How does a nanobody grip a mostly helical surface where greasy side chains lie among charged ones? Covering nonpolar atoms is generally favorable, but stripping water from a charge is costly unless a partner replaces it. Our target, a type II toxin-antitoxin system VapC family toxin from Comamonadaceae, poses this problem.

Target sequence: MKVVIDNSVVMRWLFNDGTKADKDYATKVAGLVETHDVHVPALFVAEAANVISRALKAQVINADDSTTCFELINEMAATIASPKDTHAVMQLTQRAQEDNLSAYDASYLLLAENLNCALATLDKDLRKAAKRRKIEIACL

Starting nanobody: QVQLVESGGALVQPGGSLRLSCAASGFSIIFYEMRWYRQAPGKEREWVAGMAGALGRTSYEDSVKGRFTISRDDARNTVYLQMNSLKPEDTAVYYCNVYNPPDYWGQGTQVTVSS

Here is the predicted structure of the unmutated complex.
Amino acid sequence: MKVVIDNSVVMRWLFNDGTKADKDYATKVAGLVETHDVHVPALFVAEAANVISRALKAQVINADDSTTCFELINEMAATIASPKDTHAVMQLTQRAQEDNLSAYDASYLLLAENLNCALATLDKDLRKAAKRRKIEIACL
Amino acid sequence: QVQLVESGGALVQPGGSLRLSCAASGFSIIFYEMRWYRQAPGKEREWVAGMAGALGRTSYEDSVKGRFTISRDDARNTVYLQMNSLKPEDTAVYYCNVYNPPDYWGQGTQVTVSS
């Protein structure tokens, strides 16, 4: 079984912030890491690195904390989907426009569609777009 | 299958120290909130310490602050409770807990602080 996991869930695992409902959802998704092949788009790498880098720069976390973040990301054992060529630019632009999403969010939804698998996300706009495309939201 | 196995409970003198261990299997502790509880004879189980999120934000019950330290070793999938300056009132069965509805519990380990 495959699953696409959005950065919004990973951030809950790292910081344990947000509402009780958000944290309970993220805990359910953590159970999927044990039983599913986790997939993320290539943009996840830049997205996660940016969050960690900004947190380090703002001194919200220290170097030991950043090592722990890297350990969690490694423990996800995520398969990173890389585009083959620059046709991905046109494809993501079109999907972002059609679904009224950022290119980041559109990349998660497109990956779940291409893999015929569920998407785990806390992002409301991404959930709405997934519903319109009949892509299952995991752990609902 | 999720399992939590506590160890390290013993009889110690007041002012002594112990280190409890909780070995977890069936899940990676880095994704979860890990907690210690204790239950003295005739009392309700009470929360003692917790570690939430991968960045390990710790919290403690007031009566153990400064004496007890929760920690973990992610490579060994193990959570620890270092207990210093032990008092007779710390005598209890200590339980490891993971927050995951439903919660999972270990079998407990007995700590006895007595002259």
């Amino acid at each position: 079984m495959k699953v696409v996991i959005d950065n919004s869930v990973v951030m809950r695992w790292l910081f344990n912030d947000g509402t009780k409902a958000d944290k309970d959802y993220a805990t359910k998704v953590a159970g999927l890491v044990e039983t599913h092949d986790v997939h993320v788009p290539a943009l996840f790498v830049a997205e996660a690195a940016n969050v960690i880098s900004r947190a380090l720069k703002a001194q919200v976390i220290n170097a030991d904390d950043s090592t722990t973040c890297f350990e969690l990301i490694n423990e996800m054992a995520a398969t990173i989907a890389s585009p083959k060529d620059t046709h991905a630019v046109m494809q993501l632009t079109q999907r972002a426009q059609e679904d009224n999403l950022s290119a980041y969010d559109a990349s998660y939804l497109l990956l779940a569609e291409n893999l015929n698998c569920a998407l785990a996300t806390l992002d409301k706009d991404l959930r709405k777009a997934a519903k319109r495309r009949k892509i299952e939201i995991a752990c609902l | 299958q999720v399992q939590l196995v506590e160890s390290g409970g013993a009889l110690v003198q007041p002012g002594g120290s112990l280190r409890l261990s909780c070995a977890a299997s069936g899940f990676s502790i880095i994704f979860y909130e890990m907690r210690w509880y204790r239950q003295a004879p005739g009392k309700e189980r009470e929360w003692v310490a917790g570690m939430a999120g991968a960045l390990g934000r710790t919290s403690y019950e007031d009566s153990v602050k400064g004496r007890f330290t929760i920690s973990r070793d992610d490579a060994r999938n193990t959570v620890y409770l270092q207990m210093n300056s032990l008092k007779p009132e710390d005598t209890a069965v200590y339980y490891c807990n993971v927050y995951n509805p439903p919660d999972y519990w270990g079998q407990g380990t007995q700590v006895t602080v007595s002259s």

Every structure and outcome here is computed rather than measured. Numbering runs sequentially along each chain, not by an antibody scheme. All mutations are in the binder, and each mutant is compared with the parent sequence, the best design so far.

Tyr32, in the CDR1 loop, rests against the target's Thr27 and Ala30. Imagine changing only Tyr32 to Ser: how would affinity compare?

Result: Far lower predicted affinity. The mutant has no reliably modelled position on the target. Serine is presumably too small to cover what the ring covers.

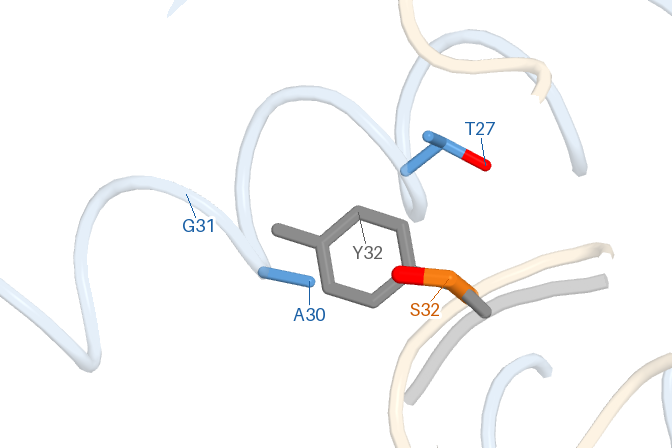
Tyr32 to Ser, with the old side chain gray, the new one orange, and target Thr27, Ala30 and Gly31 blue. Throughout, dashed lines are the polar contacts of just the one model drawn; some don't hold up in repeat predictions, and the text doesn't count them.

Next door, Phe31 nestles among target Trp13, Ala30, Val33, Leu72, Glu75 and Met76. Does Phe31 to Met make a weaker or stronger partner?

Result: Much weaker, the prediction says, and no dependable binding arrangement emerges. Methionine is also hydrophobic, so this pocket probably needs the ring's shape and bulk too.

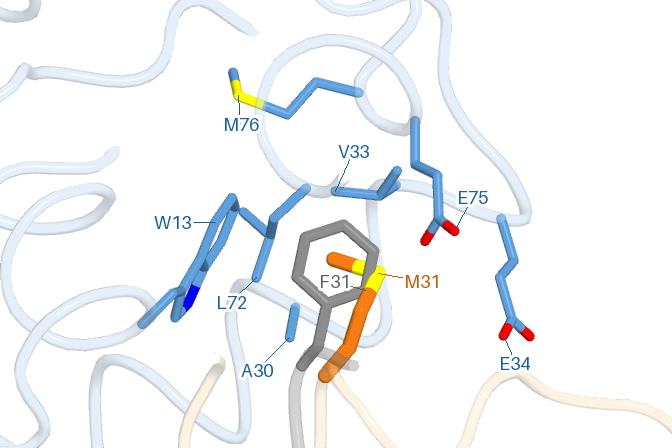
Phe31 to Met among target Trp13, Val33, Leu72 and Met76.

Phe27, also in CDR1, only grazes target Glu34. If the Phe27 to Ile mutant were built, would it beat the parent sequence?

Result: Yes, it is predicted to bind better. Ile27 likewise grazes Glu34, but binder Ser28 gains a hydrogen bond to that glutamate, perhaps because the loop settles differently. Ile27 is carried forward.

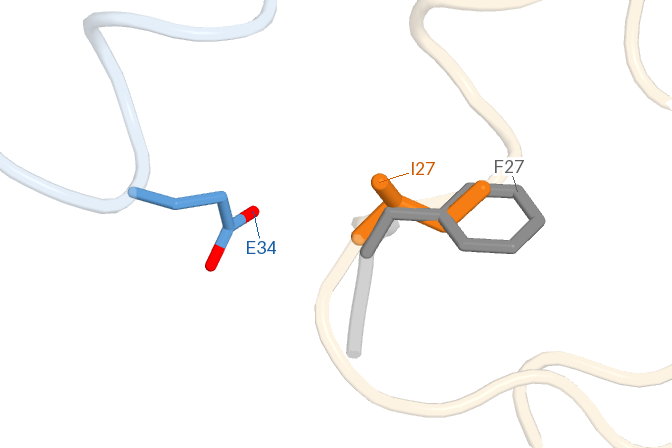
Phe27 to Ile beside target Glu34.

While Ile27 brushes target Glu34, Asn100 in CDR3 lies against target Thr27. Are Ile27 to Leu and Asn100 to Gly together expected to increase affinity?

Result: Yes, an increase is expected, and both are kept. Leu27 packs against target Glu34, Gly100 skims target Asp24 and Thr27, and binder Pro101 now meets target Lys28. Binder Ser28 loses its recent hydrogen bond, and binder Tyr99 loses those to target Lys20 and Asp24. Better packing may outweigh these losses, though neither mutation can be credited alone.

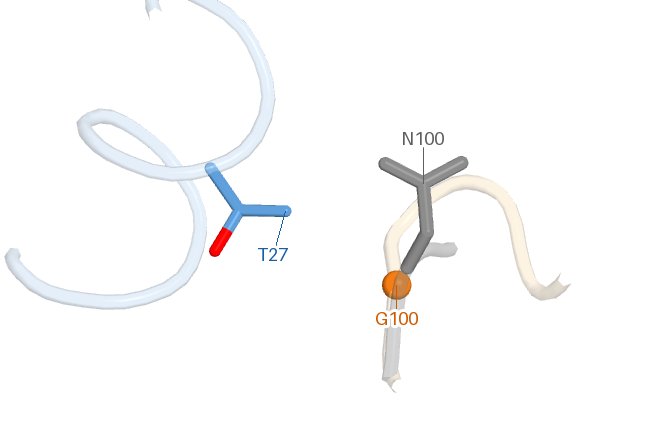
Asn100 to Gly beside target Thr27.

In CDR1, Gly26 hardly reaches target Glu34, while Tyr32 covers target Thr27 and Ala30 and now hydrogen-bonds to the backbone of target Gly31. Do Gly26 to Ala and Tyr32 to Arg undermine what the parent sequence does well?

Result: Yes, predicted binding suffers badly. Ala26 remains marginal. Arg32 keeps Ala30 and forms a salt bridge with Glu34, but loses Thr27 and Gly31. An ion pair seems a poor exchange for the ring, although Ala26 may share the blame.

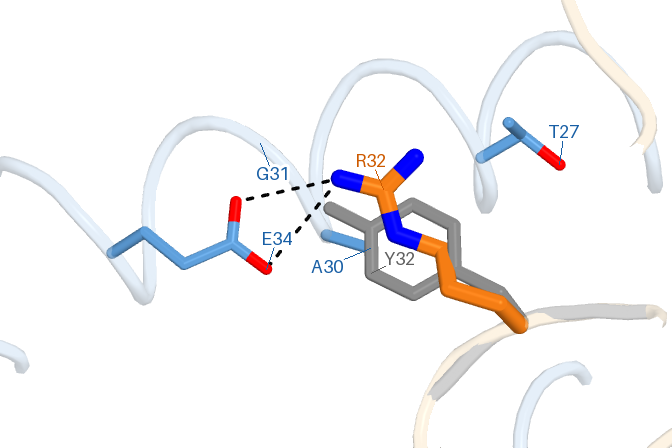
Tyr32 to Arg near target Thr27, Ala30, Gly31 and Glu34.

Gly53, in CDR2, lightly touches target Trp13, Leu14 and Asn16, and Tyr32 has the contacts just described. Picture Tyr32 to Phe with Gly53 to Lys: how would affinity compare?

Result: Much lower, as modelled. Phe32 keeps the packing but lacks the hydroxyl for bonding to target Gly31. Lys53 hydrogen-bonds to target Thr27, yet backbone bonds from binder Ser28 to target Glu34 and binder Ala54 to target Trp13 vanish, as does Leu27's packing. The missing hydroxyl, crowding by lysine, or both could be responsible.

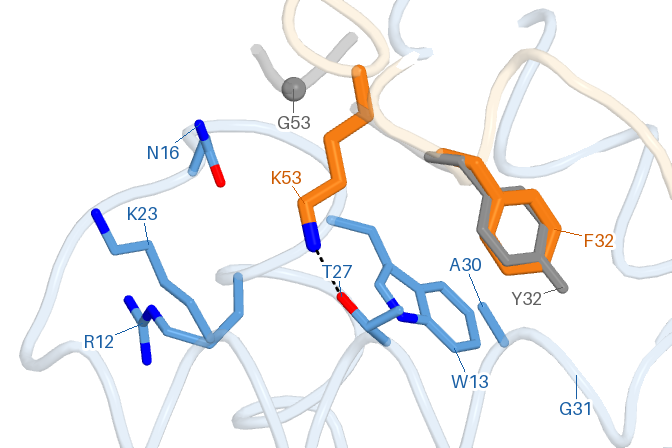
Tyr32 to Phe and Gly53 to Lys near target Trp13, Asn16, Thr27, Ala30 and Gly31.

Leu27 leans on target Glu34. Leu55, in CDR2, bonds backbone to backbone with target Leu14 and sits among target Leu14, Phe15, Asp65, Thr68 and Cys69. Is a mutant with Leu27 to Arg and Leu55 to Asn a weaker or stronger partner?

Result: Far weaker in the prediction, with no trustworthy placement on the target. Putting a polar amide in leucine's niche is a plausible cause, but the arginine's effect cannot be separated.

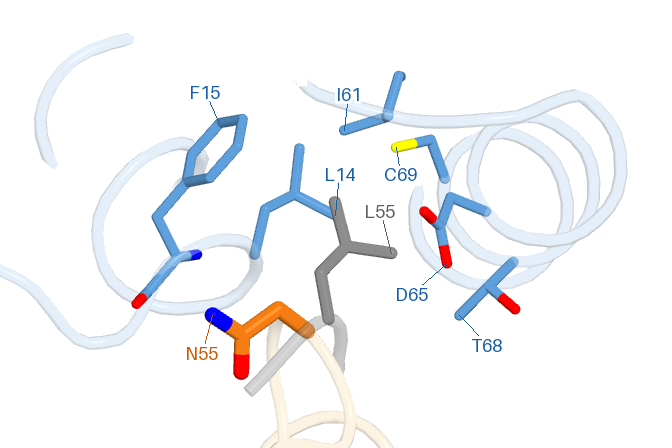
Leu55 to Asn, overlaid on the parent's pose, among target Leu14, Phe15, Asp65, Thr68 and Cys69.

Pro101, in CDR3, rests on target Asp24 and Lys28, and Leu27 still meets target Glu34. Would a nanobody built with Leu27 to Phe and Pro101 to Thr outdo the parent sequence?

Result: Probably not; it is predicted to fall far short. Phe27 only brushes Glu34, Thr101 barely reaches target Thr27, and binder Ser28 stops packing against target Glu75. Both loops appear to fit less closely.

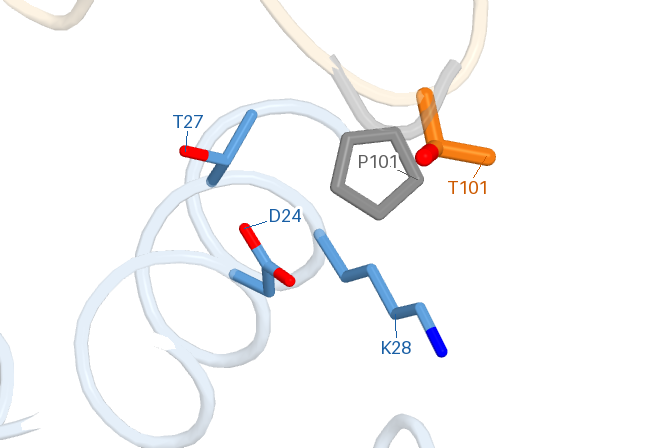
Pro101 to Thr near target Asp24, Thr27 and Lys28.

Take that same proline, lying on target Asp24 and Lys28. Is Pro101 to Ser alone expected to raise affinity?

Result: No, a large decrease is expected. Ser101 makes no lasting contact, and binder Leu27 loses its packing on target Glu34. Proline likely supplies both a compact packing surface and a stiffened loop.

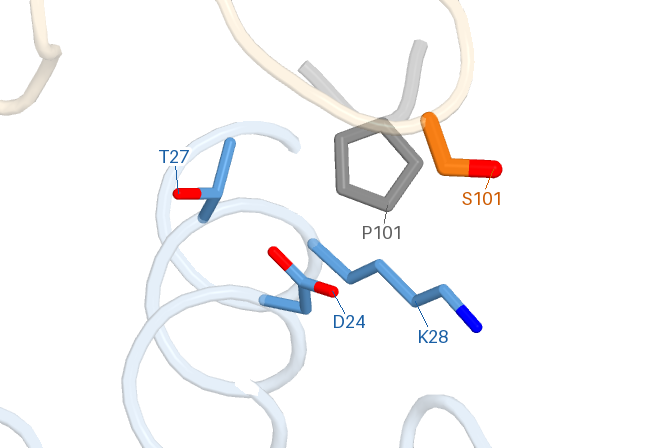
Pro101 to Ser near target Asp24, Thr27 and Lys28.

Gly100 just skims target Asp24 and Thr27. Does Gly100 to Asp undercut the parent sequence?

Result: Yes, computed binding is worse. Asp100 packs against target Thr27 and forms a salt bridge with target Lys28, and binder Tyr99 regains its hydrogen bonds. However, binder Pro101 and Leu27 lose their packing, which here seems worth more than the added polar bonds.

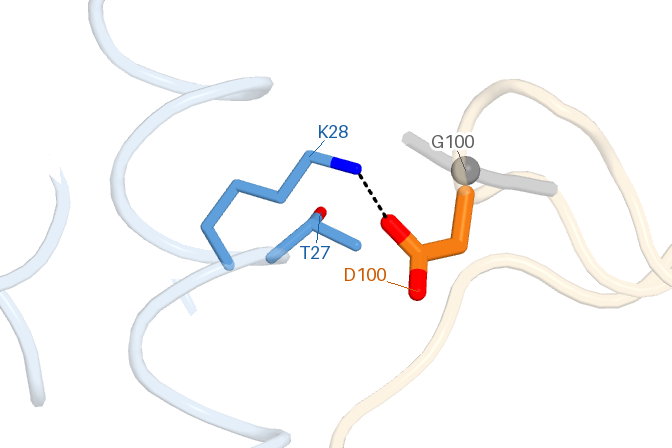
Gly100 to Asp beside target Thr27 and Lys28.

Ser28 bonds through its backbone to target Glu34, and both touches and hydrogen-bonds to target Glu75. Tyr99, in CDR3, grazes target Lys20 and Thr27. Imagine Ser28 to Lys with Tyr99 to Val: where would affinity stand?

Result: Higher, by prediction, and both mutations join the parent sequence. Binder Lys28 keeps the backbone bond, lies along both glutamates, and gives Glu75 a salt bridge and a hydrogen bond to its backbone. Val99 only brushes Thr27. Binder Glu33 gains a hydrogen bond to target Asn16 and Pro101 reaches target Thr27, while Leu27's packing fades. Charge complementarity is a likely reason, though valine may contribute.

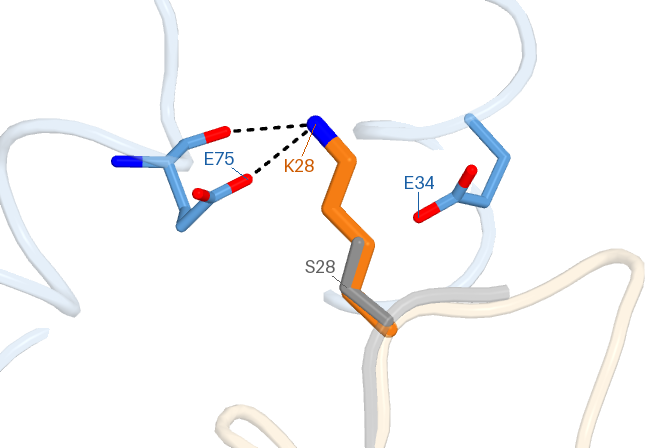
Ser28 to Lys beside target Glu34 and Glu75.

Tyr32 still engages target Thr27, Ala30 and Gly31, and Pro101 covers target Asp24, Thr27 and Lys28. Do Tyr32 to Trp and Pro101 to Leu give a weaker or stronger partner?

Result: Weaker, the modelling suggests. Trp32 touches the same residues without the hydrogen bond to Gly31, and Leu101 loses Thr27. Extra bulk apparently does not make up for fit, at one position or both.

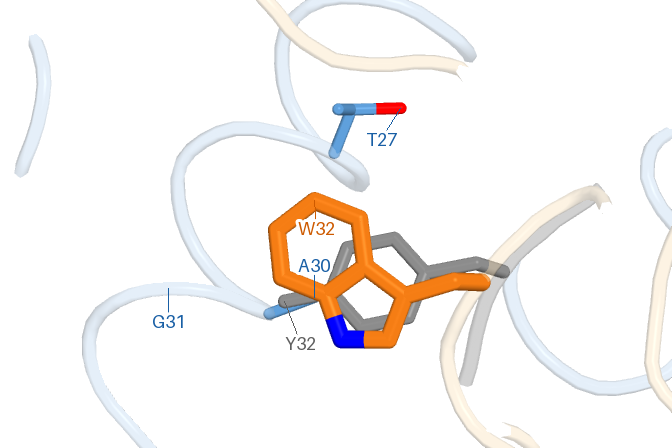
Tyr32 to Trp near target Thr27, Ala30 and Gly31.

Phe31 fills the pocket around target Trp13 and Leu72, while Leu55 occupies its niche by target Leu14 and Phe15. If built, would a mutant with Phe31 to Val and Leu55 to Pro beat the parent sequence?

Result: Probably not; predicted binding is far poorer, and no convincing complex emerges. Valine probably underfills the pocket, and proline restricts the backbone and cannot donate a hydrogen bond. Either could suffice.

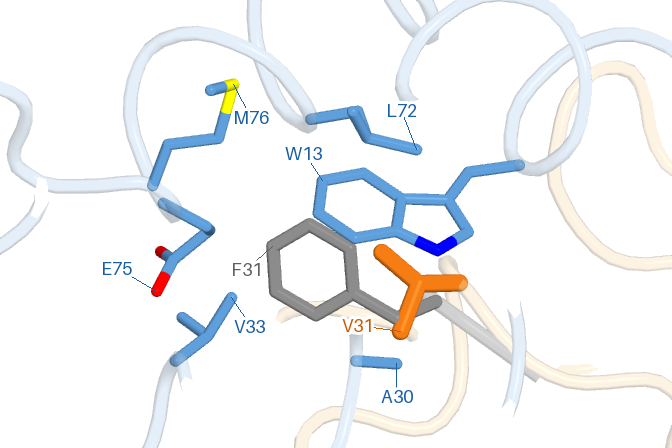
Phe31 to Val, overlaid on the parent's pose, among target Trp13, Val33, Leu72 and Met76.

Leu27 now only grazes target Glu34, while binder Lys28 engages target Glu34 and Glu75. Should we expect Leu27 to Phe with Lys28 to Ser to increase affinity?

Result: No, a decrease is expected. Phe27 is just as peripheral. Ser28 retains hydrogen bonds to both glutamates but lacks the salt bridge, the bond to Glu75's backbone and the packing on Glu34. This supports a role for lysine without isolating it.

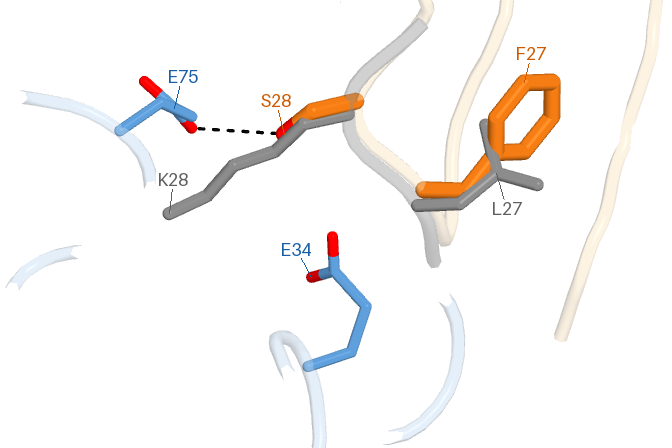
Leu27 to Phe and Lys28 to Ser beside target Glu34 and Glu75.

Met34, in CDR1, has no consistent contact with the target. Does Met34 to Ile undermine the parent sequence?

Result: No, predicted binding roughly keeps pace, and Met34 stays. Ile34 makes no lasting contact either. Binder Ala54 loses its backbone bond to target Leu14, and the contacts do not explain why this costs so little.

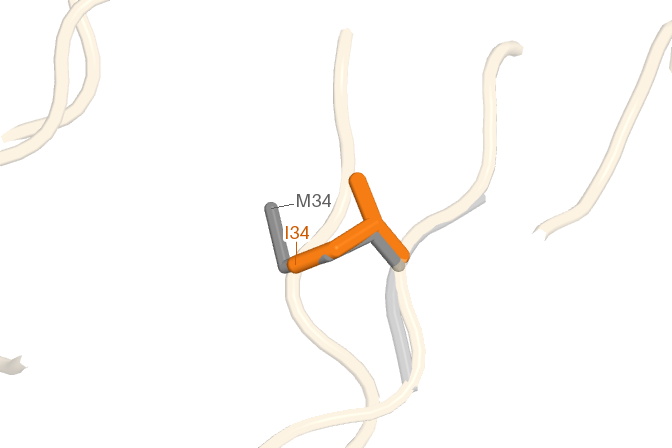
Met34 to Ile, with no target residue close enough to draw.

The best design overall carries Phe27 to Leu, Ser28 to Lys, Tyr99 to Val and Asn100 to Gly. It is predicted to bind far better than the starting nanobody, with a confidently modelled interface.

Final sequence: QVQLVESGGALVQPGGSLRLSCAASGLKIIFYEMRWYRQAPGKEREWVAGMAGALGRTSYEDSVKGRFTISRDDARNTVYLQMNSLKPEDTAVYYCNVVGPPDYWGQGTQVTVSS

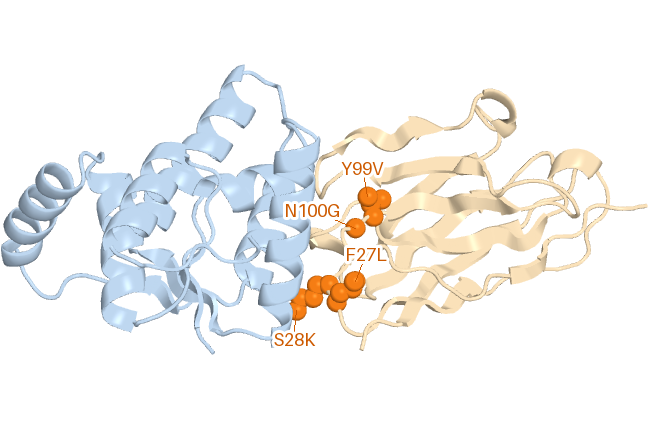
The final complex, with the target pale blue, the binder pale orange, and side chains that differ from the start as orange spheres.

So what does this target want? The predictions favor hydrophobic anchors that fit closely: an aromatic Phe31 in the pocket by target Trp13, Ile30 against target Leu72, and Leu55 by target Leu14 and Phe15, supported by CDR2's backbone hydrogen bonds. At binder position 32 they favor tyrosine, which offers both a ring and a hydroxyl. Around these anchors, the preferred combination has a long, positive Lys28 facing target Glu75, an aliphatic residue at binder position 27, and a compact Val99, Gly100 and Pro101 that lays the proline against a target helix.

They argue against shrinking the anchors or making them polar, against replacing Pro101, and, less certainly, against bulk at binder position 53. A new salt bridge accompanies better predicted binding when it adds to its residue's existing contacts, and worse when it comes at the expense of the packing made by Tyr32 or Pro101.